# A minibinder along the strands of a P2 coat protein domain

The starting design is a minibinder of 66 residues that lays its third strand alongside a strand of the target, a viral coat protein P2 N-terminal domain-containing protein from Gammaproteobacteria. All structures and binding outcomes here come from computation, not measurement.

Target: MSLPIRKLSQFPSVSASSVATLSLDELRGNAIHGIILEQGGTTFTKAHMTEIKVSVGGKSIIHGISGAQLQDLNDYDGLSATSDYVGIWFGDPTARTIFGQHLTDLDLSYYDQAGAVLEVTIGGATAPTLQAYAVLGPPKAAMGLRYSEADVAMTRALIRTVATPSAAVSKQSYSIGLGSSAGAAVRKIGMFHSNLTSVEYKKNGIAIHDDVSAALNSYLQAEFARVPQSGLYVLDHIVDANQGGADQTIDSRGRPFPMQVNLTTSAADTITVFADVRAALQLL

Starting binder: MSFRERVEELVRELRRRYGKKGSVEVKEYDDYRYEVIIELDGLKLEYQIMKDDFDDLEFLIRFNYQ

The binder's G42, K44 and E46 form backbone hydrogen bonds with the target's S166, T164 and V162. On one flank, the binder's second helix lies over target residues S175 to G179. On the other, its Y29, D30 and R33 reach the target's E51, K53 and S60. Each variant is made from the template, meaning the best design so far.

## The second helix and the flanking contacts

The first variant combines D53P, in a binder loop that grazes the target's S180, with L60I, where the helical leucine rests against the target's G177. In simulations of the complex, it binds far less favorably than the template. No reliable pose emerges. Proline restricts the backbone and β-branched isoleucine suits helices less than leucine, so either could be responsible.

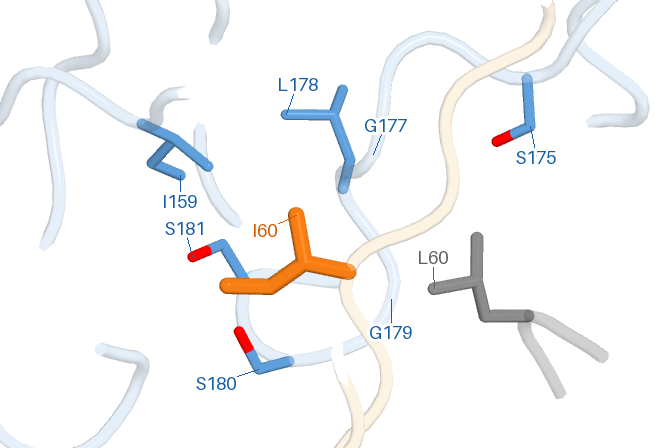
L60I, overlaid on the earlier pose near target residues S175 and G177 to S181, with the old side chain gray, the new one orange and the target's residues blue. Dashes in these pictures mark polar contacts in a single prediction; the text counts only contacts that most of the models share.

Y32N replaces a binder loop tyrosine that leans on the target's G58. The substitution is predicted to hurt binding badly. The model cannot place this variant with confidence, and so modest a contact hardly explains so large a loss.

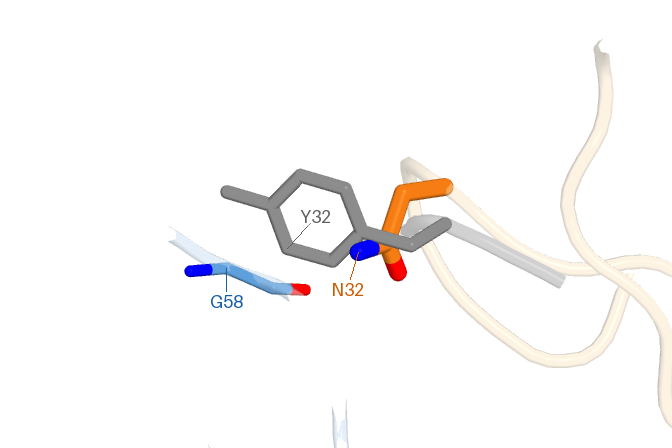
Y32N beside the target's G58, overlaid on the earlier pose.

Q48E acidifies a glutamine on the binder's third strand that hydrogen bonds to the target's H63. Taken alone, it is predicted to make binding much weaker. There is no dependable pose to inspect, but the shape barely changes, so I suspect the charge is poorly accommodated.

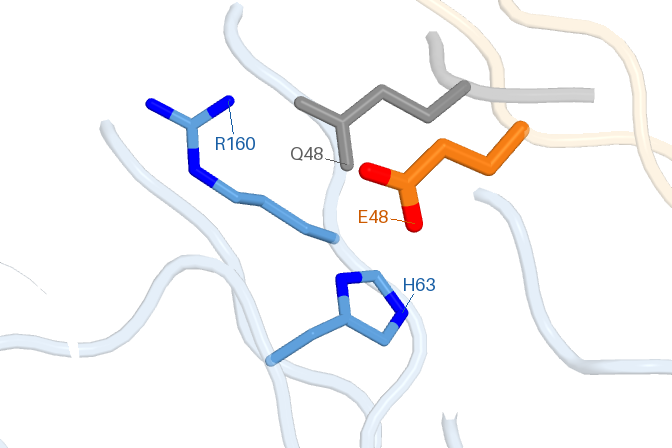
Q48E with the target's H63 and R160.

D53L returns to the binder residue that brushes the target's S180, together with F59Y, at a helix position with no consistent target contact. With both, the binder is expected to bind far less tightly. The pose is uncertain, and the effects of a greasier loop and an added hydroxyl cannot be separated.

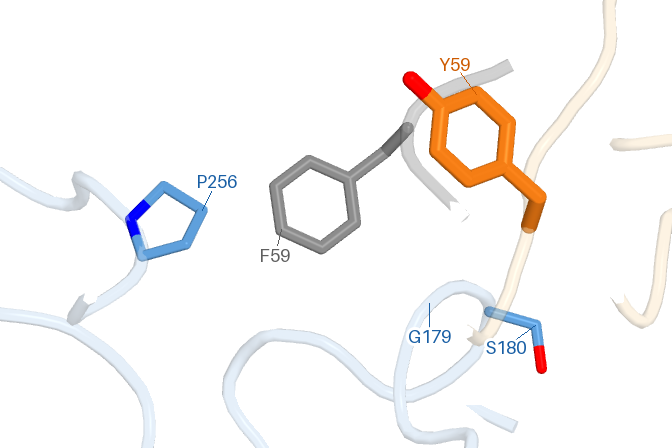
F59Y, overlaid on the earlier pose near the target's G179, S180 and P256.

D56Q changes a binder helix aspartate that sits against the target's G179. In the model, this binder grips the target better, and it becomes the template. Q56 keeps the G179 contact and adds a hydrogen bond to the backbone of the target's G177. Glycines leave the main chain accessible, and a longer, neutral side chain that can donate a hydrogen bond probably takes advantage of that.

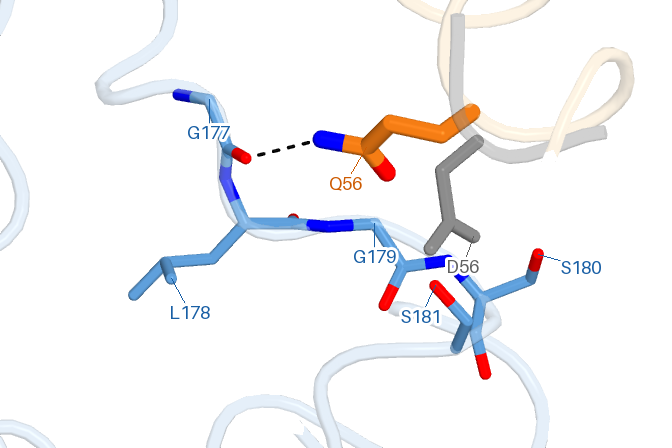
D56Q with the target's G177 to S181.

## The paired strand and its neighbor

K44G and L45Q alter the middle of the binder's third strand, where K44 pairs with the backbone of the target's T164 and L45 nestles against the target's A163 and Y174. The simulated variant binds far less favorably than the template. No convincing complex forms. Glycine could loosen the strand and glutamine could spoil a hydrophobic contact, though neither is tested alone.

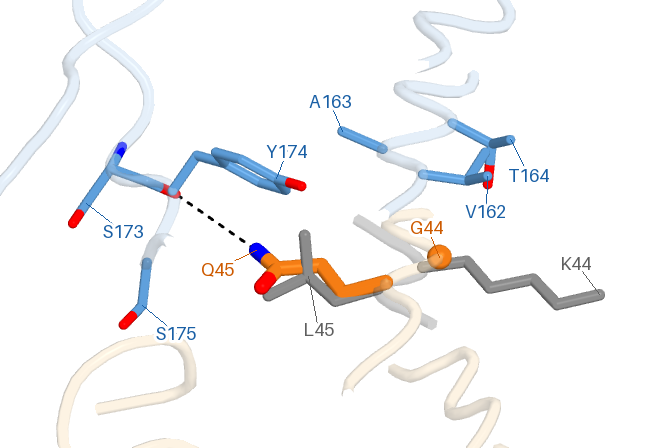
K44G and L45Q with the target's V162, A163, T164, S173, Y174 and S175.

R33K shortens a side chain on the binder's second strand that hydrogen bonds to the backbone of the target's S60. It is predicted neither to help nor to hurt appreciably, so the template stays. K33 bonds instead to the backbone of the target's L284, apparently an even trade for a flexible, positive side chain.

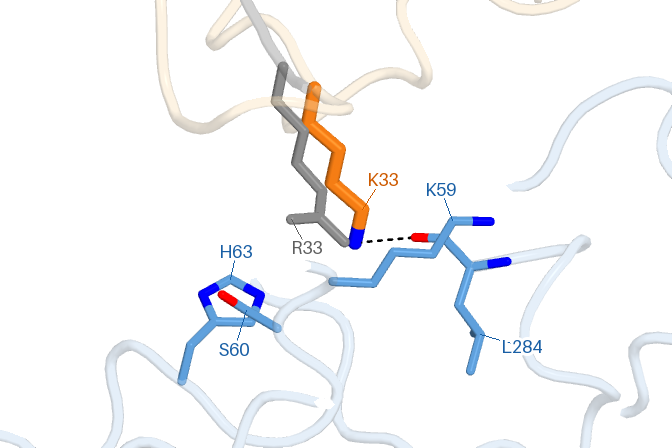
R33K with the target's K59, S60, H63 and L284.

## The face of the second helix

F63Y adds a hydroxyl to a binder ring that, in the current template, lies against the target's Y174, S175 and Q260. By itself, this change is predicted to weaken binding greatly. Y63 touches and hydrogen bonds to Q260 but loses Y174 and S175. Accommodating the hydroxyl probably pulls the ring off its seat, at a cost the new bond does not repay.

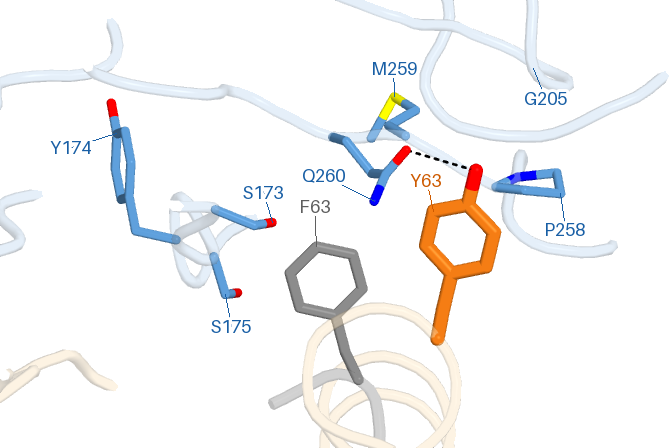
F63Y with target residues including Y174, S175 and Q260.

F63K puts lysine in place of that same ring. The binder is expected to bind less tightly, though the loss is smaller than with tyrosine. K63 only skims the target's S173 and S175. Both replacements give up close packing across Y174 and S175, which suggests that this patch prefers a plain, nonpolar ring.

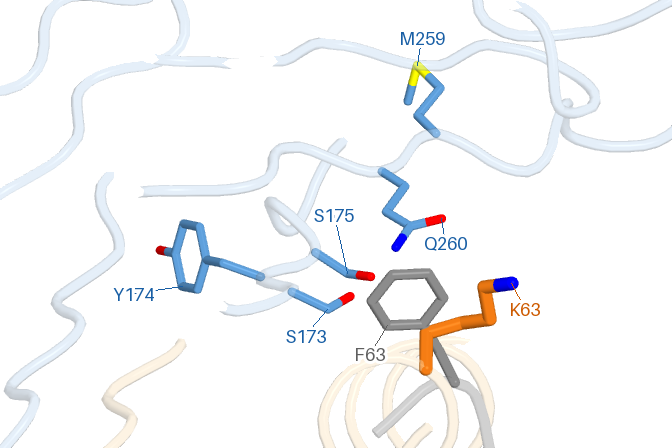
F63K with the target's S173 to S175, M259 and Q260.

D55F changes a binder helix residue that has no lasting contact with the target. The modelled grip is much worse. F55 scarcely reaches the target's P256, while the binder's R33 gains packing against the target's S60. These contacts do not explain the loss, although an exposed phenylalanine may be a poor substitute for an aspartate near the start of a helix.

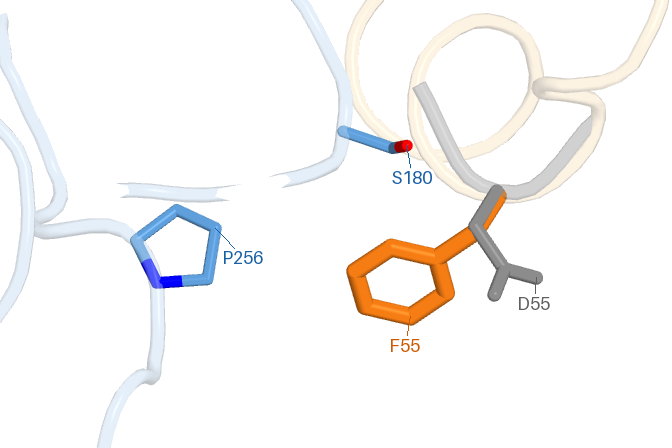
D55F with the target's S180 and P256.

## Around the target's V162

E46D shortens the binder residue that both pairs with and lies against the target's V162, and D53H accompanies it in the loop near the target's S180. In simulation, the variant binds far less favorably than the template. It has no trustworthy pose, and this pair alone cannot tell us which substitution matters.

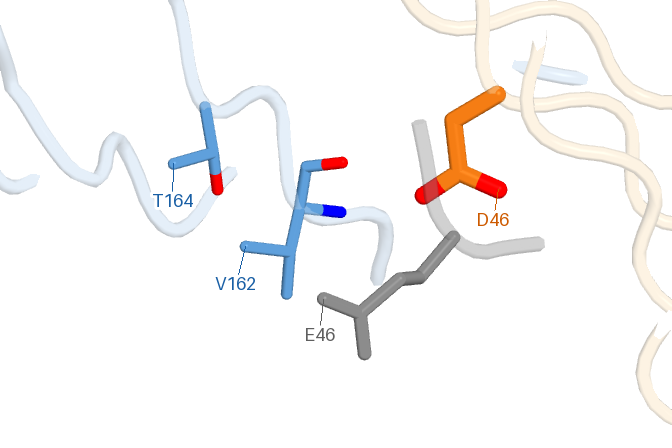
E46D, overlaid on the earlier pose beside the target's V162 and T164.

R33K returns, now with Q48W; in the template, these binder positions hydrogen bond to the target's S60 backbone and H63, respectively. The pair is predicted to help binding, and both are carried forward. W48 spreads over the target's H63, R160, T161 and V162, while K33 keeps the S60 bond. Elsewhere, the binder's D30 regains its starting salt bridge to the target's K53, and the binder's F63 loses touch with Q260. Since R33K alone made little difference, the likely source of the gain is the broad indole covering more surface than glutamine can.

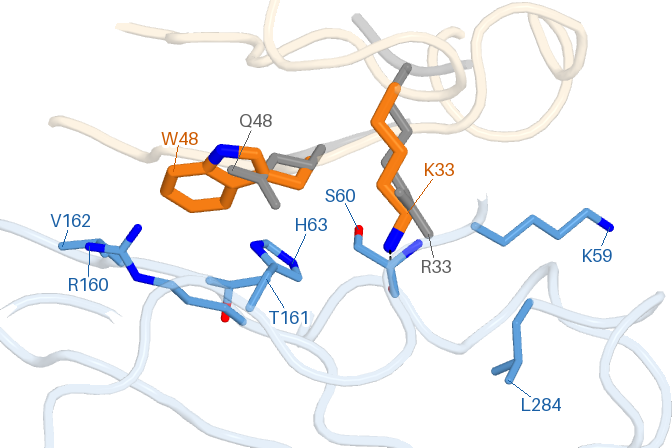
Q48W and R33K with the target's K59, S60, H63, R160 to V162 and L284.

E46D now comes by itself, at the binder position paired with the target's V162. This variant is predicted to bind far less tightly than the template. Again the pose is unresolved, so this substitution could account for the earlier loss with D53H. The charge is unchanged, but aspartate is a poorer strand former and offers less aliphatic surface to V162, either of which might undermine the pairing.

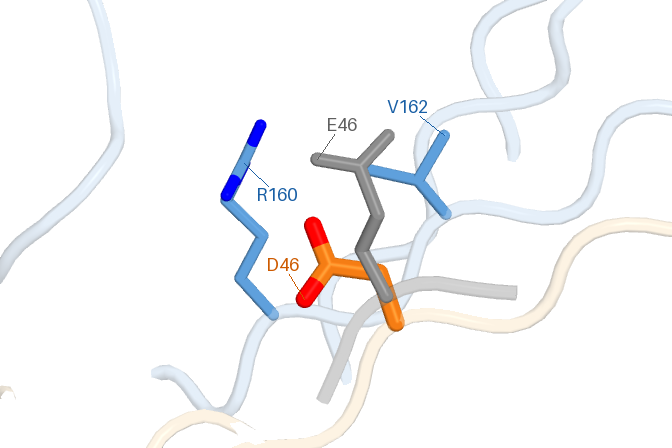
E46D with the target's R160 and V162.

Y32N, at the binder's contact with the target's G58, is combined with W48Q, which removes the indole from the target's H63 and R160 to V162. The binder is expected to bind much less tightly. The model settles on no clear pose. Losing the tryptophan plausibly contributes, but earlier templates docked with Q48, so the reversion is unlikely to be the whole explanation.

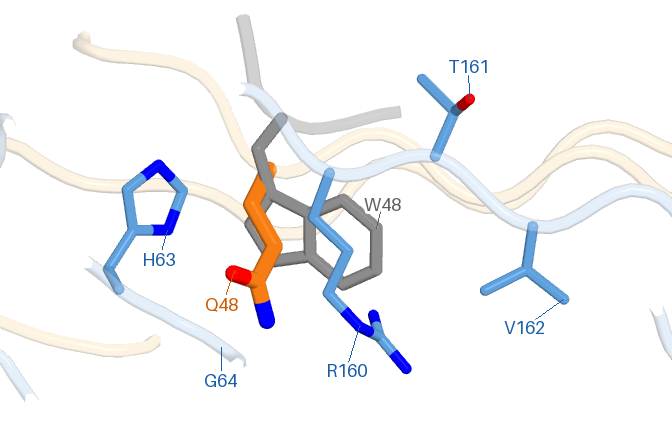
W48Q with the target's H63, G64 and R160 to V162.

## The rim of the interface

N64Q lengthens a residue in the binder's second helix that makes no steady contact with the target. This binder is predicted to grip better and becomes the template. Q64 reaches the target's Y174. The binder's F59 also settles against the target's P258 and its F63 recovers Q260, while its Y47 loses contact with the target's G177. Glutamine's longer reach and greater helix propensity probably seat the helix better.

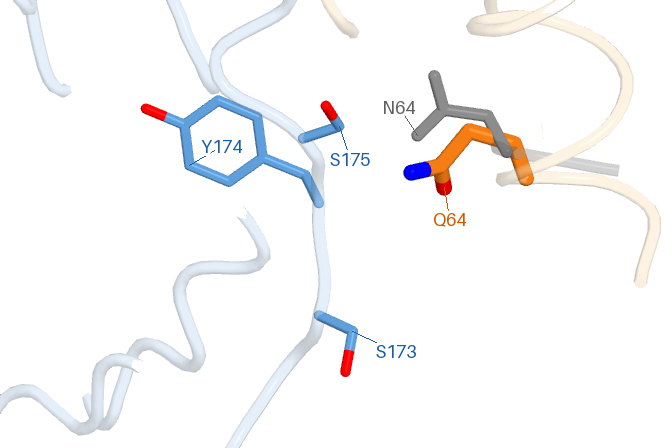
N64Q with the target's S173, Y174 and S175.

Y32N is tried alone on this template, where the binder's tyrosine still rests on the target's G58. The simulated variant binds about as favorably as the template, which is retained. N32 only brushes the target's G58 and K59. The ring is therefore not essential in every background; perhaps the improved contacts elsewhere now hold the pose without it.

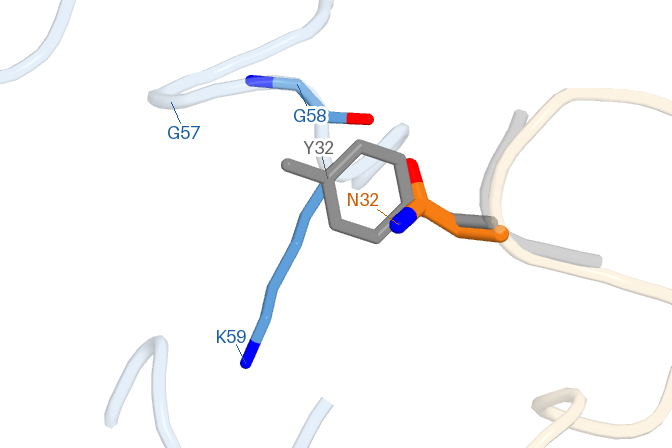
Y32N with the target's G57, G58 and K59.

## The whole interface

The best design carries R33K, Q48W, D56Q and N64Q. It is predicted to bind far better than the starting design, with a confidently modelled interface.

Final binder: MSFRERVEELVRELRRRYGKKGSVEVKEYDDYKYEVIIELDGLKLEYWIMKDDFDQLEFLIRFQYQ

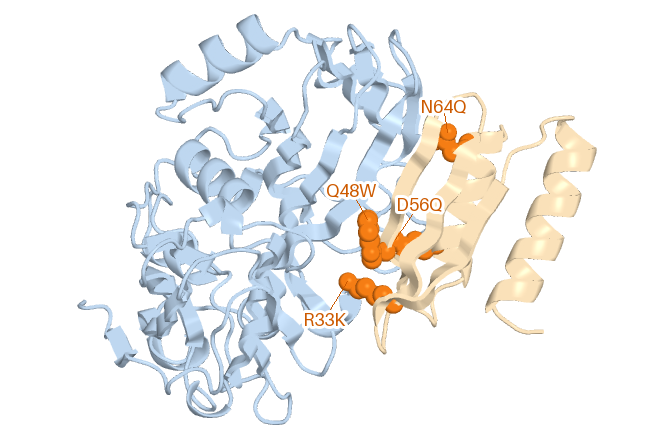
The final complex, with the target pale blue, the binder pale orange and the side chains that differ from the start as orange spheres.

The predictions favor a binder that pairs a strand with the target's V162 to S166 and packs closely on both sides. On that strand, they favor glutamate at binder position 46 and a broad aromatic at 48, over the target's H63 and R160 to V162. The binder's hydrophobic L43 and L45 remain throughout the retained designs. On the binder's helix, the predictions favor glutamine at 56 to reach the target's G177 backbone, phenylalanine at 63 against the target's Y174 and S175, and glutamine at 64 beside Y174. Binder position 33 accepts arginine or lysine, while the need for tyrosine at 32 depends on the rest of the interface.

The models argue against aspartate at binder position 46, glutamate at 48, phenylalanine at 55, and tyrosine or lysine at 63. Substitutions at 44, 45, 53, 59 and 60 fared poorly but were tried only in pairs, so they call for caution without showing what each position needs.